Side Chains at the Interface of a Minibinder and an AraC-Type Protein

A leucine on one of the target's helices lies in the middle of this binding site, with an arginine on one side and a tyrosine on the other. The target is an AraC-type DNA-binding protein from Phyllobacterium, possibly a single domain of it, and the binder is a helical minibinder of 69 residues. All structures and binding outcomes here come from computation, not from measurement.

Target sequence: MIDDTALLFGSAPSHSGQMDEPKPASAGAVPAKSPSQQFAAAEDFIRNNLLQPINLSDIASAAGVNTRSLQRLFRKLKGVTPIKVLLDCRIEAARKIIENGDAMSVRELAARFHFANPGRFSKLYRETFACTPSQDIRLYRPVDAAEAD

Starting binder sequence: SLSNAERRALIGSLKRQIDANTPISDELLAQLDAAKSGMDKREIKRQAIAVNKRLAELIAMIKGTEALL

The two are predicted to dock like this:
């Protein structure tokens, strides 16, 4: 079913007529965000808060919509839930920390990114990257200087 | 421009490439466990990282193709 969120946020009053165009001084009213702008605001909020314990309500507030509208918006435009997008972004950020060789345990990374437990973190990591985070931590850790010959 | 039949065929091909590369990754991890010198470990890690990056790319392509079905 087509999500009607765009119509709810961008619809003009059908009965107010075009003759009610605001005067120049009153025309400074900020237009309502389009569904594309709402989605972009939600995505920006997610990316700027990966290390914070944000929830669905926080994301919806950043987009200027309620949680029901946010879920419909993400289903229509991305085919996944807003929480799934958050978790995927967190997993990608965790991989970048691992790739930089920063010596992290799986438990510390899962906690830093607010996963319920290391198992949930590792499952999503493996689903995304085909290997476990423990394997990648091991692979990106520098070889000790004493072993370097 | 790809049909859904063509997309499913592409996904099948990508999965076969994952199947081909997974044993290589597994073997390199086993070699890392057996490695005795830091030079050997460093080279094995380099090779394993390259294979694992390819596997991750293949998974991303599958997910991107599935999103269009």
């Amino acid at each position: 079913m087509i999500d009607d969120t765009a119509l709810l946020f961008g619809s003009a009053p059908s009965h107010s007529g075009q003759m009610d165009e605001p005067k120049p001084a009153s025309a400074g009213a900020v237009p309502a965000k389009s569904p594309s702008q709402q989605f972009a605001a939600a995505e920006d909020f997610i990316r700027n808060n990966l290390l914070q314990p944000i929830n669905l309500s926080d994301i919806a507030s950043a987009a200027g919509v309620n949680t029901r509208s946010l879920q419909r918006l993400f289903r229509k435009l991305k085919g996944v839930t807003p929480i799934k997008v958050l978790l995927d972004c967190r997993i990608e950020a965790a991989r970048k920390i691992i790739e930089n060789g920063d010596a992290m345990s799986v438990r510390e990374l899962a906690a830093r990114f607010h996963f319920a437990n290391p198992g949930r973190f590792s499952k999503l990591y493996r689903e995304t990257f085909a290997c476990t985070p423990s394997q990648d931590i091991r692979l990106y850790r520098p070889v000790d200087a004493a072993e370097a010959d | 421009s790809l049909s859904n039949a063509e997309r499913r065929a592409l996904i099948g091909s990508l999965k076969r490439q994952i199947d081909a590369n997974t044993p290589i990754s597994d073997e390199l991890l086993a070699q890392l466990d057996a490695a005795k010198s830091g030079m050997d470990k460093r080279e094995i890690k380099r090779q394993a990282i390259a294979v694992n990056k390819r596997l991750a790319e293949l998974i991303a392509m599958i997910k991107g193709t599935e999103a269009l079905l």

Each trial makes a mutation in the template, meaning the best design so far. In what follows, residues numbered up to 69 belong to the binder, and those with higher numbers belong to the target.

Problem 1. Lys53, on the binder's second helix, only grazes the target's Arg95 and Tyr140. What does Lys53His do?

Solution. It is predicted to destabilize the complex. The histidine forms a hydrogen bond to Tyr140, so the contacts do not explain the setback. The starting design remains the template.

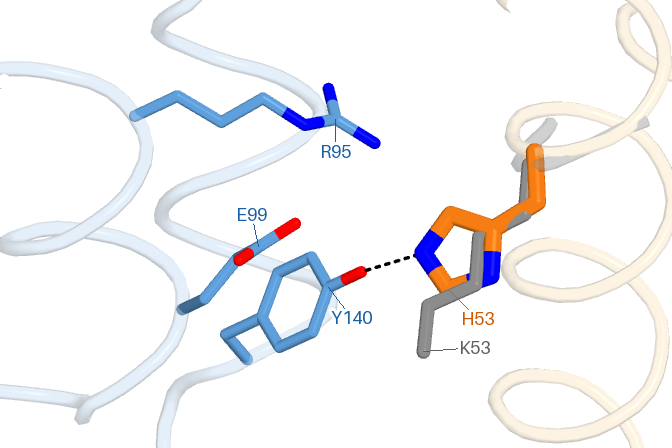
Lys53His near the target's Arg95, Glu99 and Tyr140, with the old side chain in gray, the new one in orange and target residues in blue. In every panel, a dashed line is a polar contact in that particular model; some don't hold up in repeat predictions, and the text doesn't count them.

Problem 2. Next door, Asn52 makes faint contact with Phe129, Cys131, Asp136 and Leu139. How does Asn52His fare?

Solution. The modelled interface improves greatly, and His52 enters the template. It packs against Cys131, Gln135 and Leu139 and hydrogen-bonds to Asp136. The ring probably fills space that asparagine leaves open, while offering a polar nitrogen to the target's carboxylate.

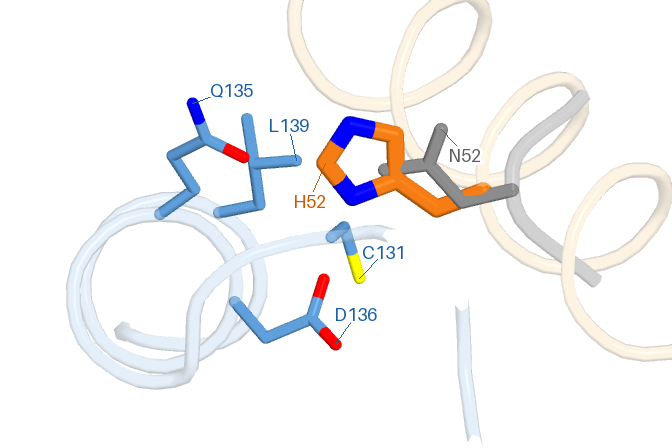
Asn52His with the target's Cys131, Gln135, Asp136 and Leu139.

Problem 3. Lys36 sits in a binder loop and has no lasting contact with the target. Does Lys36His make a difference?

Solution. Predicted stability stays about the same, and the template keeps its lysine. His36 brushes Asp149, while the salt bridge from Lys41 to Glu147 disappears at no evident net cost.

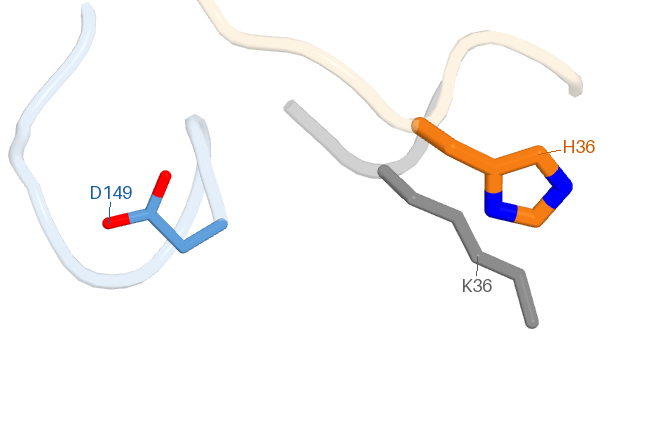
Lys36His with the target's Asp149.

Problem 4. On the first helix, Leu32 rests against the target's Arg138. What follows from Leu32Gln?

Solution. The modelled interface deteriorates sharply. Gln32 merely skims Leu139. Leu29 also comes off Leu139, His52 comes off Gln135, and Lys45 loses its hydrogen bond to the Arg138 backbone. Arginine has a hydrocarbon stem beneath its charged tip, and leucine likely suits that surface better than a polar amide does.

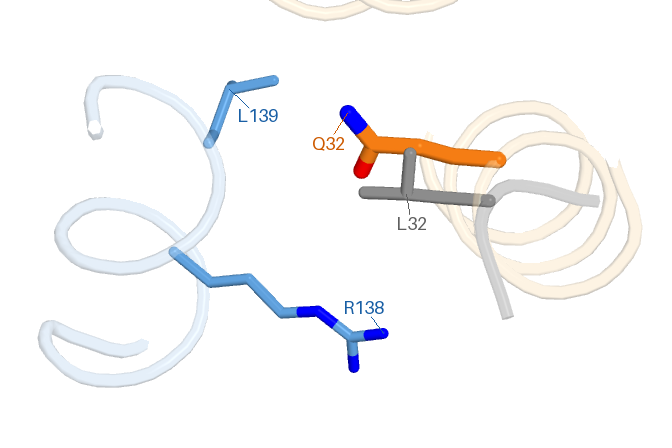
Leu32Gln beside Arg138 and Leu139 of the target.

Problem 5. Ile49, on the second helix, lies against Leu139 and Tyr140. What is the effect of Ile49Met?

Solution. This mutation is predicted to destabilize the complex. Methionine reaches the same partners, but packing is lost between Leu29 and Leu139, Leu32 and Arg138, and His52 and Gln135. The stiffer, branched isoleucine may seat the binder in a way that lets those other contacts form.

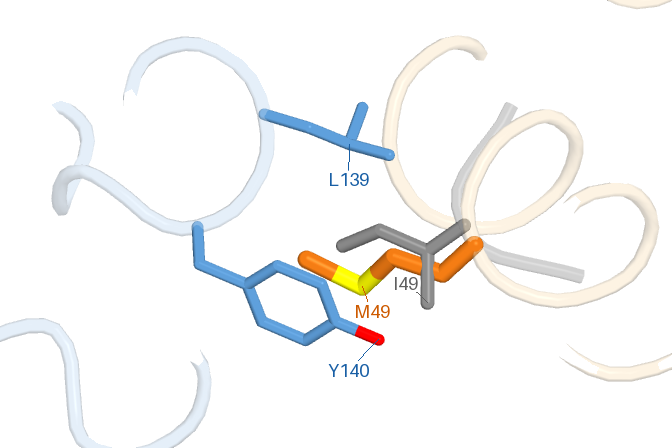
Ile49Met with the target's Leu139 and Tyr140.

Problem 6. Lys41, early in the second helix, forms a salt bridge with Glu147. How does the complex respond to Lys41Asn?

Solution. A large destabilization is predicted. Asn41 finds no stable partner, and Lys45 loses both its hydrogen bond to the Arg141 backbone and its packing with Val143. Short and neutral, asparagine seems unable to hold this end of the site as lysine does.

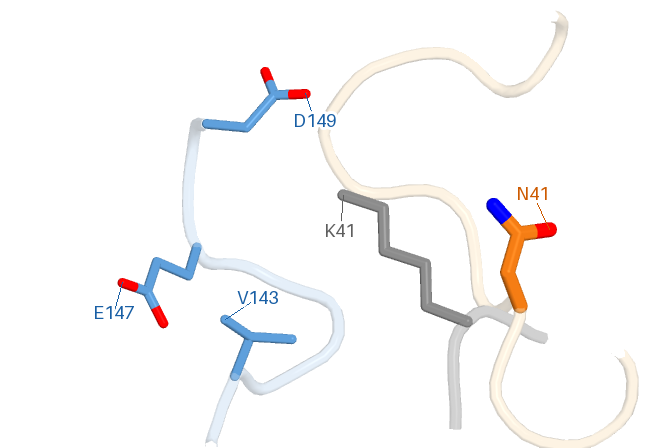
Lys41Asn with the target's Val143, Glu147 and Asp149.

Problem 7. Toward the other end of that helix, Ile59 contacts Thr128 and Ala130. What happens with Ile59Ala?

Solution. The mutation is predicted to stabilize the complex, so Ala59 joins His52 in the template. The alanine packs against Phe129, Ala56 gains a backbone-to-backbone hydrogen bond with the same residue, and Lys63 forms a salt bridge with Asp88. A smaller side chain plausibly lets the helix settle closer to the target.

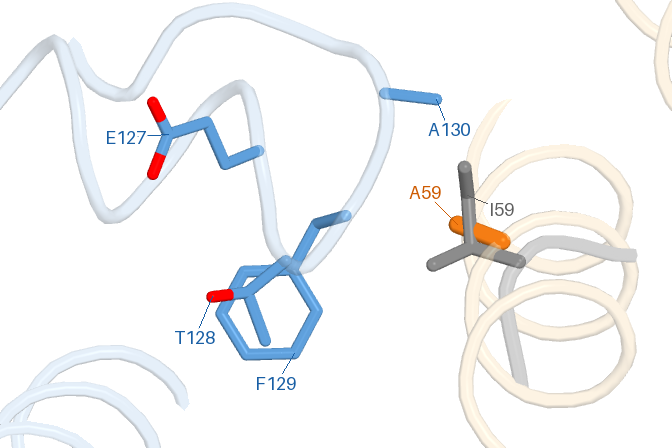
Ile59Ala with the target's Glu127, Thr128, Phe129 and Ala130.

Problem 8. In this template, Lys41 still pairs with Glu147. What does Lys41Asn do with Ala59 present?

Solution. The modelled interface deteriorates again, though less steeply. Asn41 has no persistent contact, Leu32 leaves Arg138, and the hydrogen bonds from Gly38 to the Glu147 backbone and from Lys45 to the Arg138 backbone vanish. The indirect losses differ between templates, but both trials suggest that this lysine steadies contacts beyond its own.

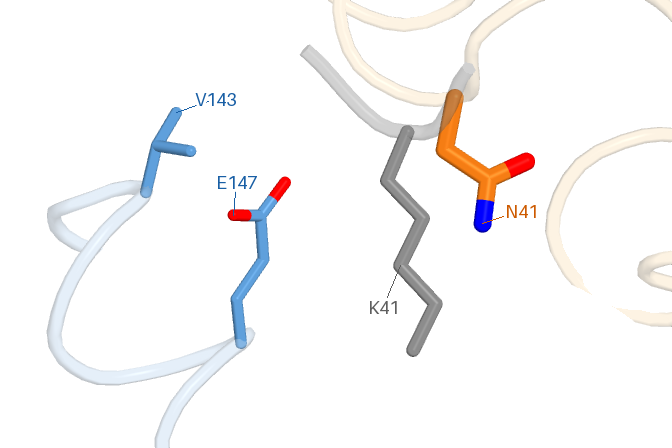
Lys41Asn beside Val143 and Glu147 of the target.

Problem 9. Arg42, on the second helix, leans on Val143 in a target loop. Where does Arg42Met leave the design?

Solution. The modelled interface is essentially unchanged, and Arg42 stays. Methionine also leans on Val143, which suggests that this contact depends on the nonpolar length of the side chain more than on its charge.

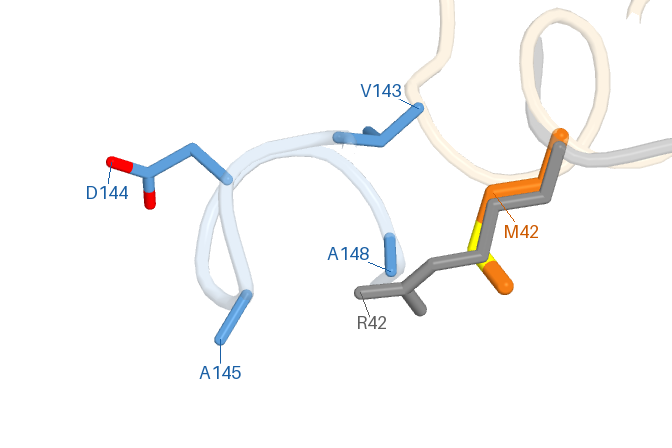
Arg42Met with the target's Val143, Asp144, Ala145 and Ala148.

Problem 10. Gln17, on the first helix, makes no sustained contact with the target. What comes of Gln17Glu?

Solution. No appreciable change in stability is predicted, and the mutation is not kept. Glu17 has no target partner either, so its negative charge is presumably too distant to matter.

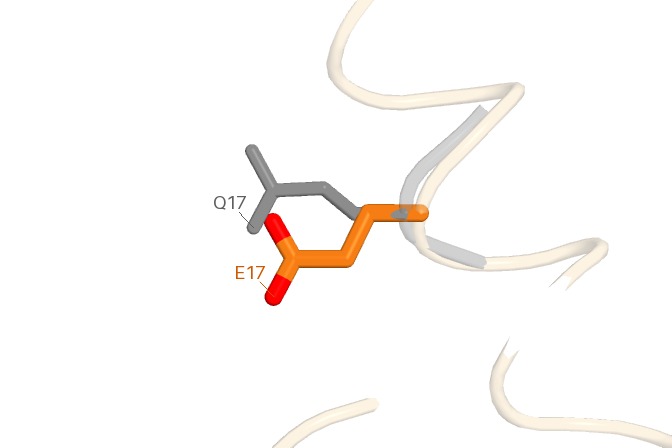
Gln17Glu, with no target residue near enough to be drawn.

Problem 11. Leu29, also on the first helix, packs against Gln135 and Leu139. How does Leu29Phe compare?

Solution. The modelled interface holds level, and Leu29 remains. Phenylalanine keeps both partners and adds Arg138, while Lys41 gains a hydrogen bond to the Glu147 backbone and Gly38 loses its own. There appears to be room for a larger hydrophobic group here, but little reward for it.

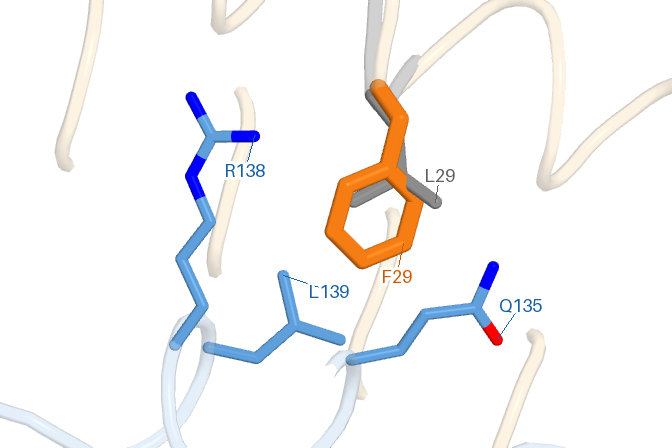
Leu29Phe with the target's Gln135, Arg138 and Leu139.

Problem 12. From the second helix, Ala48 touches Leu139. What should we expect of Ala48Met?

Solution. The prediction is a destabilized complex. Met48 still touches Leu139, but Leu29 loses its hold on both Gln135 and Leu139. Since these binder positions share the same target leucine, the longer side chain probably crowds out its neighbor.

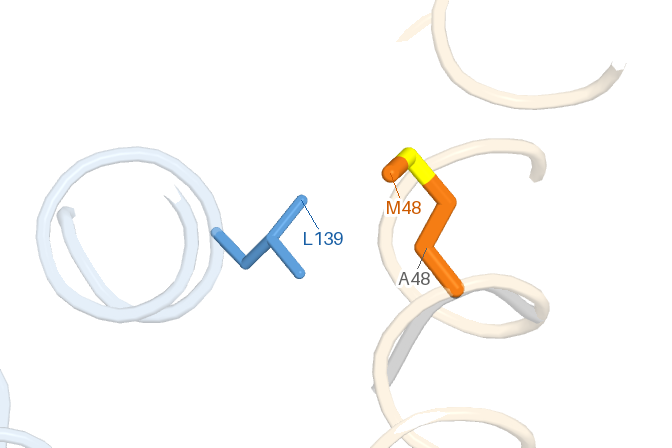
Ala48Met beside the target's Leu139.

Problem 13. His52 packs against Cys131, Gln135 and Leu139 and hydrogen-bonds to Asp136. What does His52Gln do?

Solution. It is predicted to destabilize the complex severely. Glutamine retains Cys131 and Leu139 but loses Gln135 and the bond to Asp136, and Lys45 slips off Leu139. With both asparagine and glutamine falling well short of histidine, the likely requirement is a ring that combines packing with a well-placed hydrogen bond.

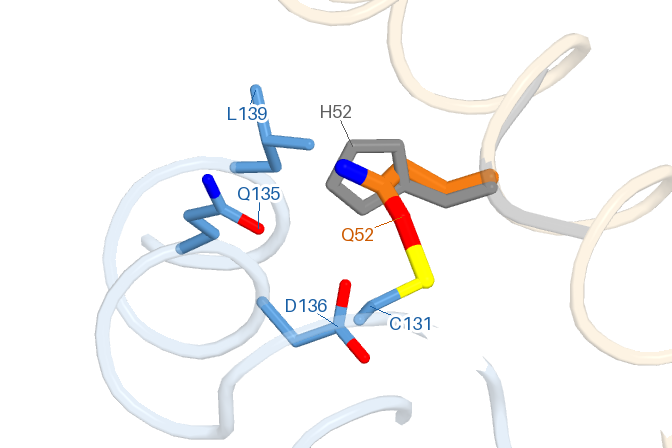
His52Gln with the target's Cys131, Gln135, Asp136 and Leu139.

Problem 14. Return to Arg42 and its contact with Val143. What is the result of Arg42Pro?

Solution. The modelled interface deteriorates. The binder shifts on the target, and Pro42 makes no lasting contact. Gly38 loses its backbone bond with Glu147, and Lys45 lets go of Val143 and the Arg138 backbone. Proline lacks the reach of arginine or methionine and has no amide hydrogen, so it may also distort the helix.

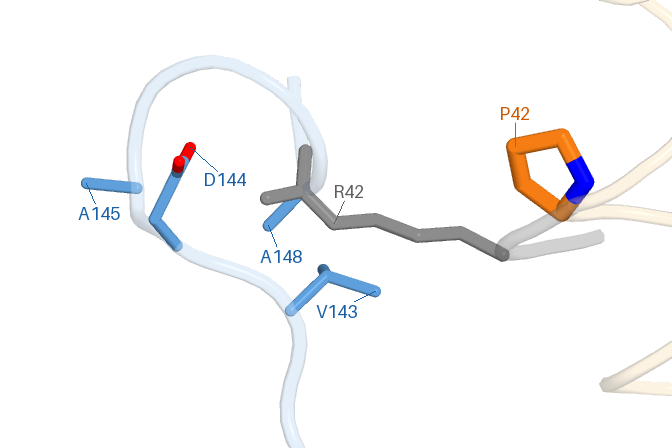
Arg42Pro with the target's Val143, Asp144, Ala145 and Ala148.

Problem 15. Asp33, on the first helix, makes a salt bridge with Arg138. How does Asp33Tyr turn out?

Solution. The exchange is predicted to destabilize the complex. Tyrosine hydrogen-bonds to Arg138 and packs against it, but Leu32 and Lys45 lose their contacts with that arginine, and Leu29 leaves Leu139. A compact acid apparently pairs with Arg138 while leaving room for its other partners.

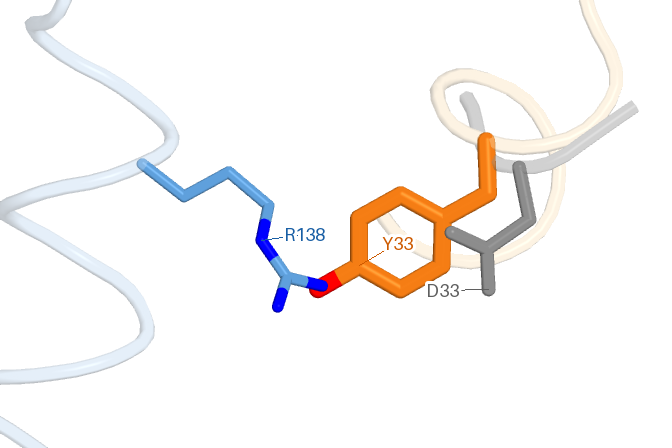
Asp33Tyr beside the target's Arg138.

Problem 16. Leu55, on the second helix, lightly brushes Phe129 and Ala130 in the template. What follows from Leu55Lys?

Solution. The modelled interface neither improves nor deteriorates noticeably, so Leu55 stays. Lysine packs against Ala130 and Cys131 and hydrogen-bonds to the Ala130 backbone, but the backbone bond between Ala56 and Phe129 is lost. The gain and the loss may cancel.

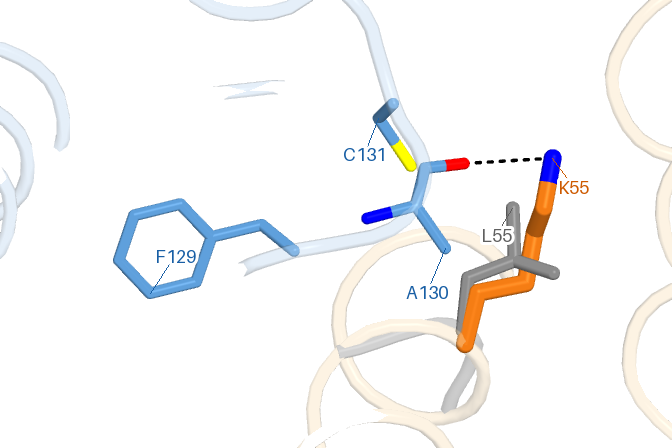
Leu55Lys with the target's Phe129, Ala130 and Cys131.

Problem 17. Gly38, near the start of the second helix, shares a backbone-to-backbone hydrogen bond with Glu147. What is the effect of Gly38Lys?

Solution. Predicted stability hardly moves, and the template keeps glycine. Lys38 lies against Val143, Asp144 and Glu147 and forms a salt bridge with Asp144. These contacts seem only to make up for the backbone bond they replace.

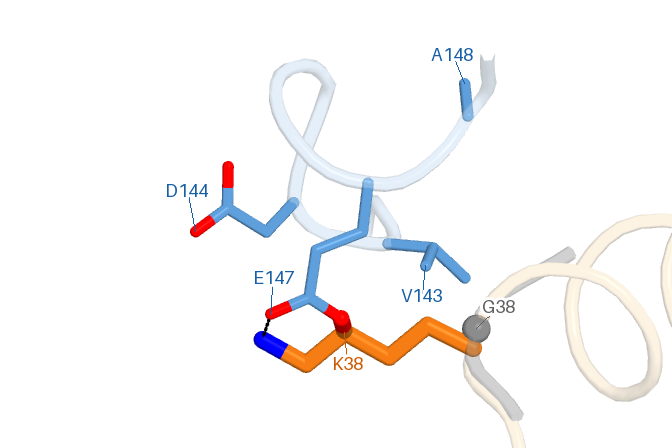
Gly38Lys with the target's Val143, Asp144, Glu147 and Ala148.

Problem 18. Take the same glycine, bonded to the Glu147 backbone. How does Gly38Asn fare?

Solution. The modelled interface is again about as good as the template's, and the mutation is not adopted. Asn38 trades the backbone bond for packing against Val143. This position appears to allow several comparable ways of meeting the target.

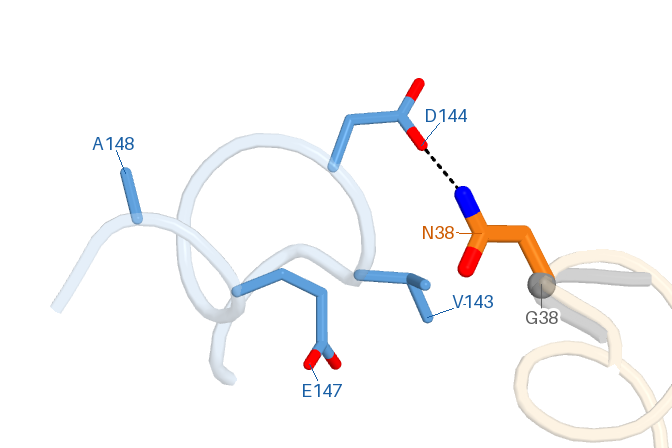
Gly38Asn with the target's Val143, Asp144, Glu147 and Ala148.

The best design of the series carries Asn52His and Ile59Ala. Its interface is modelled with confidence, and its complex is predicted to be far more stable than that of the starting design.

Final binder sequence: SLSNAERRALIGSLKRQIDANTPISDELLAQLDAAKSGMDKREIKRQAIAVHKRLAELAAMIKGTEALL

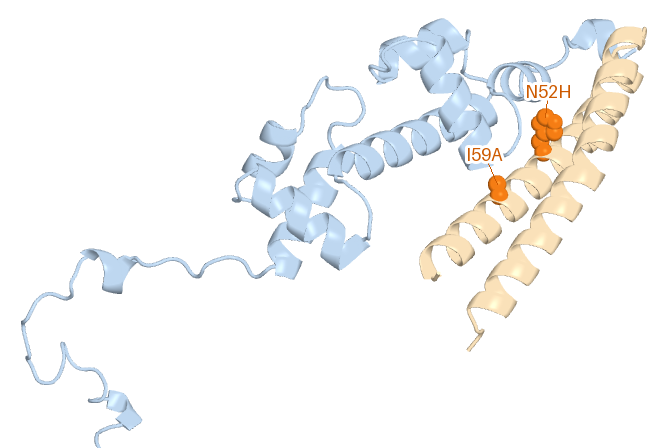
The whole final complex, with the target in pale blue, the binder in pale orange and the side chains changed by Asn52His and Ile59Ala as orange spheres.

What, then, does this target want from a binder? At the center, the predictions favor histidine at position 52, bonded to the target's Asp136, and a fitted hydrophobic surface around its Arg138, Leu139 and Tyr140. That surface takes leucine or phenylalanine at binder position 29, leucine at 32, a small alanine at 48 and a branched isoleucine at 49. They also favor matching charges, with Asp33 facing Arg138 and Lys41 facing Glu147, and a small residue at 59 against Phe129. Lys45 bonds to the target's backbone and Lys63 pairs with Asp88, although no trial tests either directly.

Binder positions 17, 36, 38 and 55 tolerate the replacements tried, and position 42 accepts either arginine or methionine against Val143. The predictions argue against an amide side chain at 32, 41 or 52, extra bulk at 33, 48 or 59, methionine at 49, histidine at 53 and proline at 42. Across the site, they tend to favor side chains that meet their own target partners while leaving their neighbors' contacts intact.